Designing a nanobody against an ArsR family regulator

The target is an ArsR family transcriptional regulator from Bilophila, possibly a single domain of it. The site spans several helices and nearby loops, including the N-terminal segment.

Target sequence: MFGMKPPLRLAIAALLLDGTPRTAQAVFEALAPDYPGERQLSPATVEAHLSALKAVGIVRAEDEAVDAFGSLILSFALTGYGRKKVEAAL

Starting nanobody: EVQLVESGGGLVQPGGSLRLSCAASGFTFRYYYMSWVRQAPGKGLEWIGRITLFGITNYNPSLKSLVTISRDNSKNTLYLQMNSLRAEDTATYYCARLNFGAGGFDYWGQGTTVTVSS

In silico complex, binder last:
């Protein structure tokens, strides 16, 4: 059990436990070395996981910005409910 | 305040083994990736490896066969096991807390010195 790679959605949420809001890109960059060759790990799939976590109340959007191409960039943080759910799954 | 305190350094013969410890305090240790870094006398910093909060490790390829990083979250302690030590492994060894937004490491210990000599 310990030392086994967790499901991606749990690993994504766990990166928010330190209280630092993170963008999907920042989360992807942090995870990539731990999942070499994982085809289901990309910035797009991280964003999809974060959106799903937001929809069920585990994360919230903390800050919003617009990139050089006019796309919305969100930073995500755990909600109080989300922190409890993530800690229980550890 | 965040504190990282390394221990376990000393003199060891070539071919020997040594386990270093890093005691963490002032933060929720189990929420953070942690890393080991070393600096040989007169040289730059050399990254050894890192460990996730789930215990997944990633190592400098040049050191991978010689080192093992582990953690005990119940004791707030990070470990570095080194085997088959060589003279070139003589260095000060630091533990560091990884911060993905700050360009690497935001807190470092004072280091513990390992000397590999006959």
């Amino acid at each position: 059990m310990f030392g086994m790679k967790p499901p991606l959605r749990l690993a994504i949420a766990a990166l928010l436990l330190d209280g630092t809001p993170r963008t999907a890109q920042a989360v992807f960059e942090a995870l990539a070395p731990d999942y070499p060759g994982e085809r289901q790990l990309s910035p797009a799939t991280v964003e999809a996981h974060l959106s799903a976590l937001k929809a069920v109340g585990i994360v919230r959007a903390e800050d919003e910005a617009v990139d050089a191409f006019g796309s919305l960039i969100l930073s995500f943080a755990l909600t109080g409910y989300g922190r409890k759910k993530v800690e229980a799954a550890l | 305040e965040v504190q990282l305190v390394e221990s376990g350094g000393g003199l060891v013969q070539p071919g020997g083994s040594l386990r270093l410890s890093c005691a963490a305090s002032g933060f929720t240790f189990r929420y953070y990736y942690m890393s080991w870094v070393r600096q040989a006398p007169g040289k730059g910093l050399e990254w050894i490896g890192r460990i996730t909060l789930f215990g997944i490790t990633n190592y400098n390829p040049s050191l991978k066969s010689l080192v093992t990083i582990s953690r005990d979250n119940s004791k707030n302690t990070l470990y570095l096991q080194m085997n088959s030590l060589r003279a070139e492994d003589t260095a000060t060894y630091y533990c560091a807390r990884l911060n993905f937004g700050a360009g690497g490491f935001d807190y470092w210990g004072q280091g513990t010195t390992v000397t590999v000599s006959s």

All structures and outcomes here come from computation, and none is measured in an experiment. Numbering is sequential along each chain, not by an antibody scheme.

At the start, the binder's CDR1 lies against target L15, L17, D18 and E87, and also reaches D34. CDR2 covers the target's N-terminal segment, A14, P33 and D34, while CDR3 meets target L15 and A30. Each variant is built on and compared with the template, the best design so far. All substitutions are in the binder.

1. What follows from I to L at position 56 with N to R at position 58? Prediction: The pair is predicted to be helpful, and this variant becomes the template. In CDR2, L56 keeps isoleucine's contacts with target M4 and K5 and also reaches D34. The longer R58 retains the hydrogen bond to the backbone of target P33 and adds packing against that residue. These gains may outweigh the hydrogen bonds lost by binder Y33 and R50, though neither substitution can be credited alone.

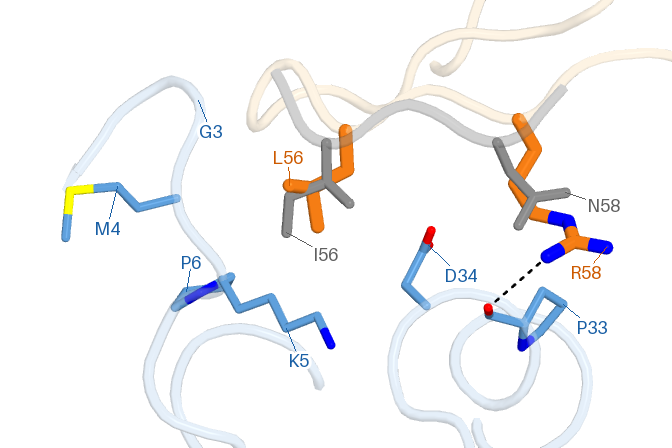
I to L at position 56 and N to R at position 58, with old side chains gray, new ones orange and target residues, including K5, P33 and D34, blue. Only one of the repeated predictions is pictured each time, with dashes for its possible hydrogen bonds; only those that persist from model to model count as bonds in the text.

2. How does L to Y at position 56 fare? Prediction: It is predicted to be very harmful. Leucine rests against target M4, K5 and D34, whereas the tyrosine variant cannot be placed reliably. The aromatic ring may be too bulky for this spot.

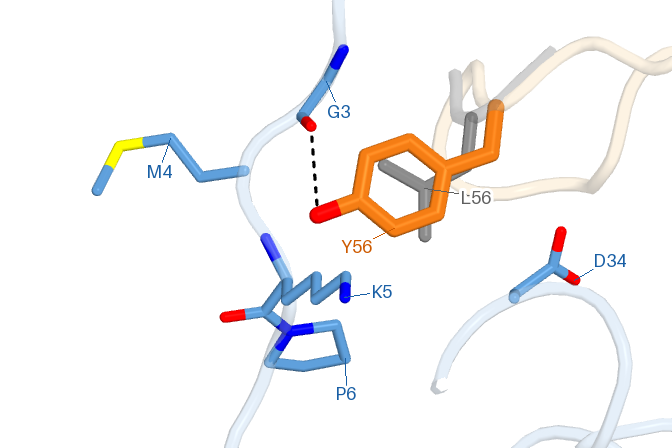
L to Y at position 56, beside target M4, K5 and D34.

3. What does Y to N at position 32 do? Prediction: This CDR1 substitution is predicted to be helpful and is carried forward. Tyrosine lies against target D18, which the smaller asparagine only grazes. Binder Y33 gains a hydrogen bond to the backbone of target A30, while binder R30 loses its salt bridge to target E87 and binder F54 loses some packing. The loop may settle better, but the contacts do not clearly explain the gain.

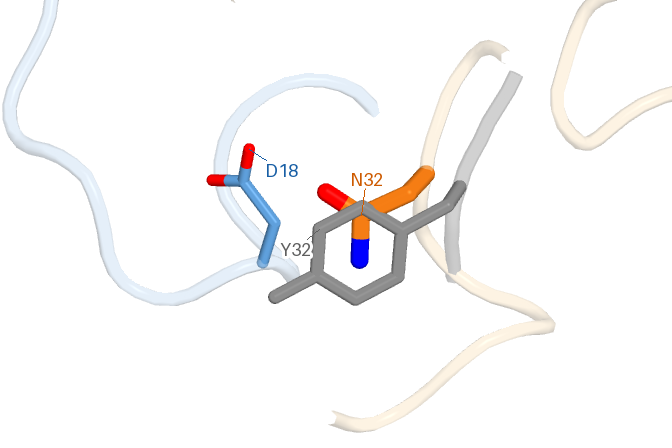
Y to N at position 32, beside target D18.

4. What is the effect of Y to K at position 31? Prediction: The substitution is predicted to be strongly harmful. This CDR1 tyrosine sits against target L17, D18 and E87 and hydrogen-bonds to E87. With lysine, no dependable binding arrangement emerges, suggesting that a positive charge cannot replace the ring even beside acidic residues.

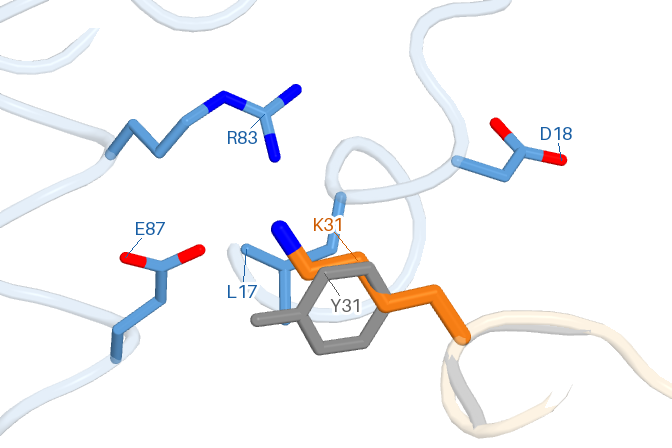
Y to K at position 31, overlaid on the template's pose near target L17, D18 and E87.

5. What happens with G to A at position 101? Prediction: Alanine is predicted to be very harmful. This CDR3 glycine skims target R22 and A26, whereas alanine brushes T20. Binder N99 loses its hydrogen bond to target R22, and binder F100 loses contact with target L15 and A26. The added methyl group probably reshapes the loop, displacing its neighbours.

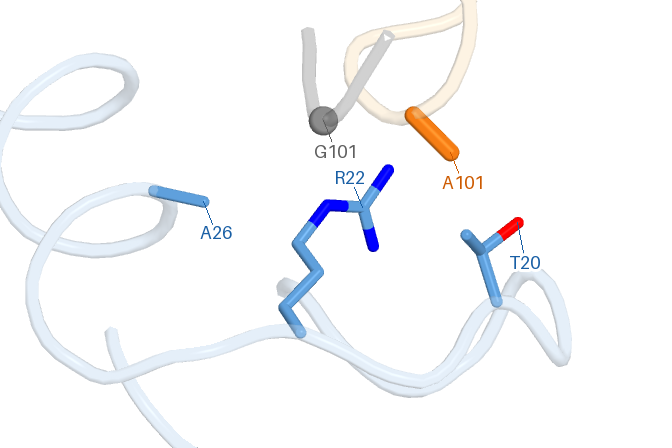
G to A at position 101, with target T20, R22 and A26.

6. What about N to T at position 32 with F to K at position 100? Prediction: Together they are predicted to be highly harmful. T32 makes no lasting target contact, where asparagine grazes D18. F100 spreads across target L15, R22, A26 and A30. Lysine gains a salt bridge to D18 and a hydrogen bond to the L15 backbone, but leaves the alanines and brings positive charge near R22. Lost packing and repulsion are plausible causes, although T32 may contribute.

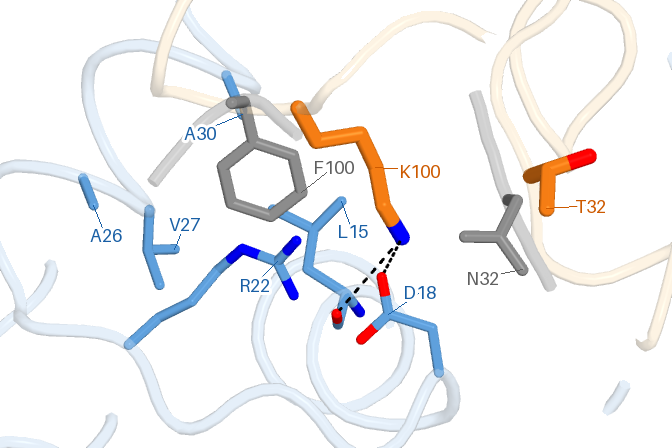
N to T at position 32 and F to K at position 100, with target L15, D18, R22, A26 and A30.

7. How do T to N at position 52 and L to I at position 56 fare together? Prediction: This CDR2 pair is predicted to be very harmful. In the template, T52 lightly touches target D34, and L56 meets target K5 and D34. The variant has no trustworthy placement, so its contacts cannot show which substitution is responsible.

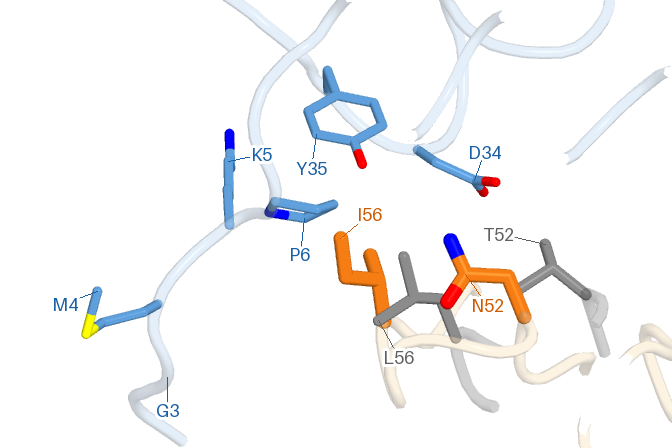
T to N at position 52 and L to I at position 56, near target K5, D34 and Y35.

8. What does F to N at position 54 do? Prediction: It is predicted to be severely harmful. In CDR2, F54 nestles against target P6, A11 and A14, and its backbone hydrogen-bonds to that of target G3. The variant finds no convincing fit, presumably because a small polar side chain cannot cover this nonpolar patch.

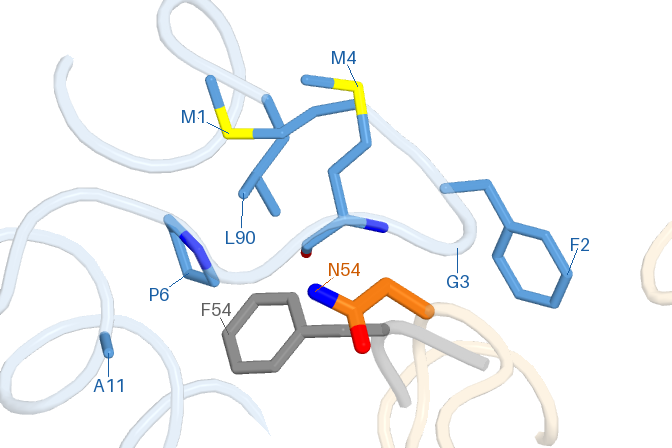
F to N at position 54, overlaid on the template's pose near target G3, P6 and A11.

9. What follows from L to V at position 53 with R to N at position 58? Prediction: The combination is predicted to be very harmful. Binder L53 contacts target A14 and binder R58 holds target P33, but the variant's position is uncertain. Both side chains become shorter, so either might fall short of its partner.

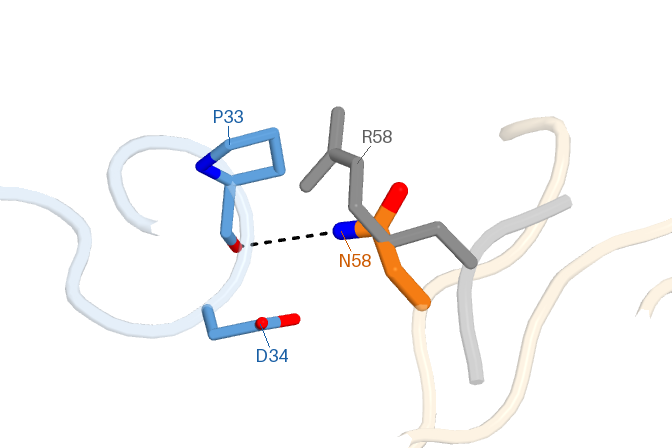
R to N at position 58, beside target P33 and D34.

10. How does Y to L at position 31 fare? Prediction: Leucine is predicted to be strongly harmful. No reliable complex replaces the one in which tyrosine meets target L17, D18 and E87. Since lysine also fares badly, this position seems to need the aromatic ring, the hydroxyl group or both.

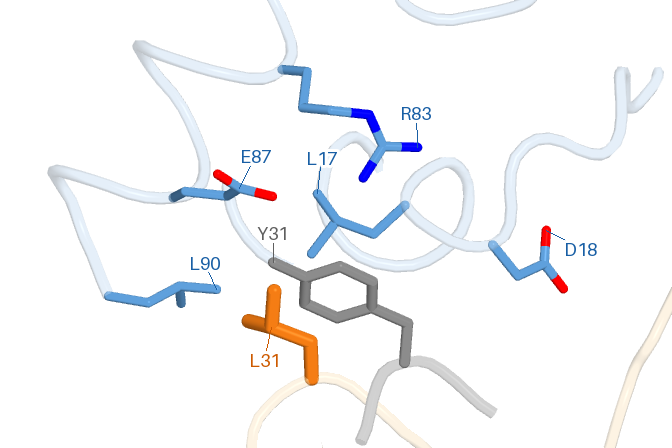
Y to L at position 31, with target L17, D18 and E87.

11. What is the effect of N to D at position 99? Prediction: This CDR3 substitution is predicted to be helpful and joins the template. A hydrogen bond to target R22 becomes a salt bridge. Aspartate is about the size of asparagine, so it probably adds charge attraction without crowding the loop.

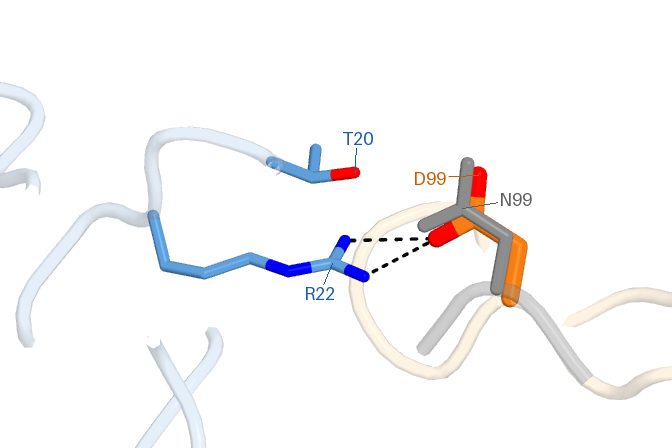
N to D at position 99, beside target T20 and R22.

12. What happens with G to A at position 55 and L to E at position 56? Prediction: The pair is predicted to be very harmful. In CDR2, G55 brushes target F2 and G3, while L56 lies against target G3, K5 and D34. The variant cannot be positioned with confidence. Alanine may strain the turn, or glutamate may repel D34.

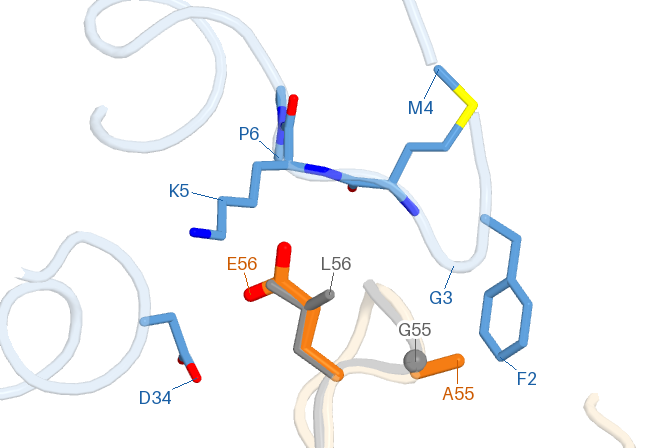
G to A at position 55 and L to E at position 56, overlaid on the template's pose near target F2, G3, K5 and D34.

13. What about L to K at position 56 with D to K at position 99? Prediction: These substitutions are predicted to be highly harmful together, leaving no credible binding arrangement. One lysine replaces the leucine against target K5, and the other replaces the salt-bridge partner of target R22. Like charges could repel at either place.

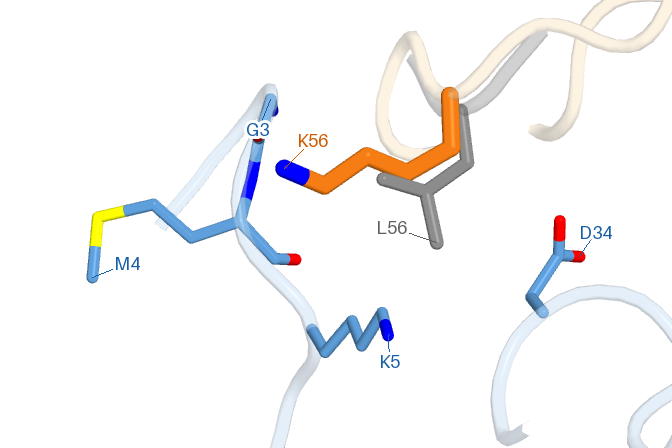
L to K at position 56, overlaid on the template's pose near target G3, K5 and D34.

14. What does R to V at position 58 do? Prediction: Valine is predicted to be very harmful. Arginine lies along target P33 and hydrogen-bonds to its backbone, whereas the variant has no dependable placement. Valine's short side chain cannot donate that bond, which may explain the loss.

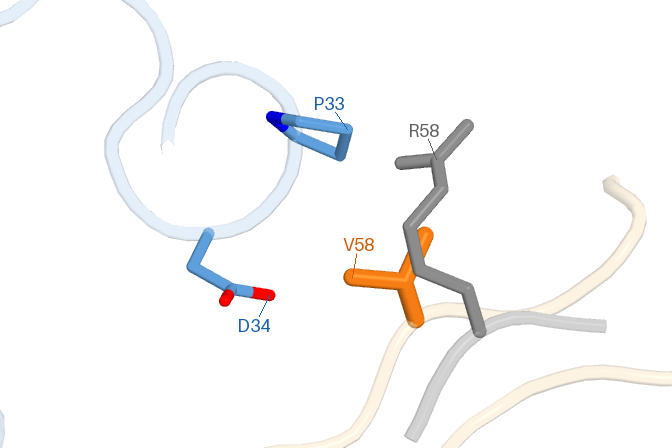
R to V at position 58, beside target P33 and D34.

15. How do Y to I at position 33 and T to R at position 52 fare together? Prediction: They are predicted to be severely harmful. Y33 in CDR1 contacts target L15 and hydrogen-bonds to the A30 backbone, while binder T52 skims target D34. No convincing complex forms with the substitutions. Losing the tyrosine, crowding by arginine or both could be responsible.

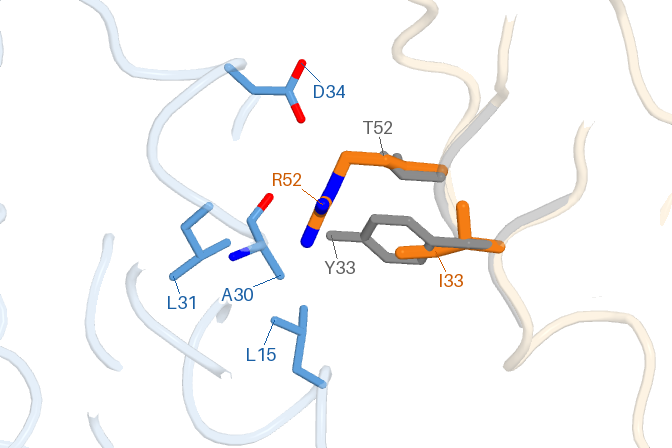
Y to I at position 33 and T to R at position 52, overlaid on the template's pose near target L15, A30 and D34.

16. What is the effect of R to N at position 58 alone? Prediction: This return to the starting residue is predicted to be very harmful. Asparagine still touches target P33 but lacks arginine's hydrogen bond to its backbone, and renewed contact between binder F54 and target L90 does not compensate. Asparagine makes that bond in the starting design, so arginine's reach may matter particularly in this template. The substitution could also account for the result of variant 9, leaving the effect of valine at position 53 unknown.

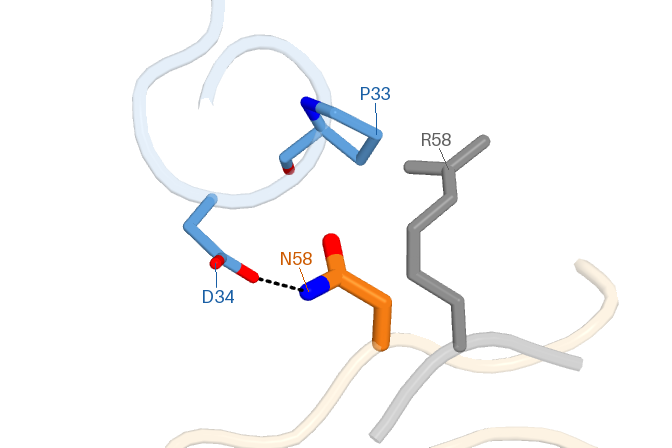
R to N at position 58, with target P33 and D34.

The best design is variant 11, which carries Y to N at position 32, I to L at position 56, N to R at position 58 and N to D at position 99. It is predicted to be far better than the start, with moderate confidence in its modelled interface.

Final sequence: EVQLVESGGGLVQPGGSLRLSCAASGFTFRYNYMSWVRQAPGKGLEWIGRITLFGLTRYNPSLKSLVTISRDNSKNTLYLQMNSLRAEDTATYYCARLDFGAGGFDYWGQGTTVTVSS

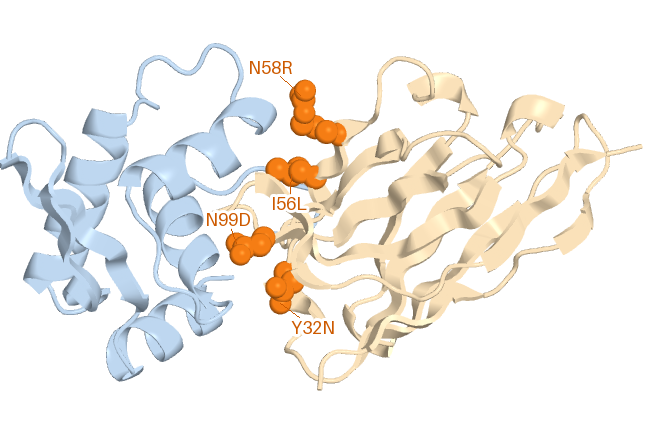
The whole final complex, with the target pale blue, the binder pale orange and side chains that differ from the start as orange spheres.

The predictions favor aromatic binder residues over the target's nonpolar patches: Y31 against L17 with a hydrogen bond to E87, and F54 over P6, A11 and A14. Binder Y33 and F100 appear to serve similarly around target L15 and A30, although each is replaced only alongside another substitution. Binder L53 adds packing at target A14, as do L56 at target K5 and D34 and framework R71 at target F2.

Among polar contacts, the predictions favor an acidic residue at position 99 facing target R22 and a long hydrogen-bond donor at position 58 reaching the P33 backbone, with binder R50 keeping its salt bridge to target D34. They also prefer asparagine to tyrosine at position 32 and glycine to alanine at position 101. They argue against removing the rings at positions 31 and 54, placing a bulky ring at position 56 or shortening R58, and, less certainly, against charge at position 56 or lysine near target R22.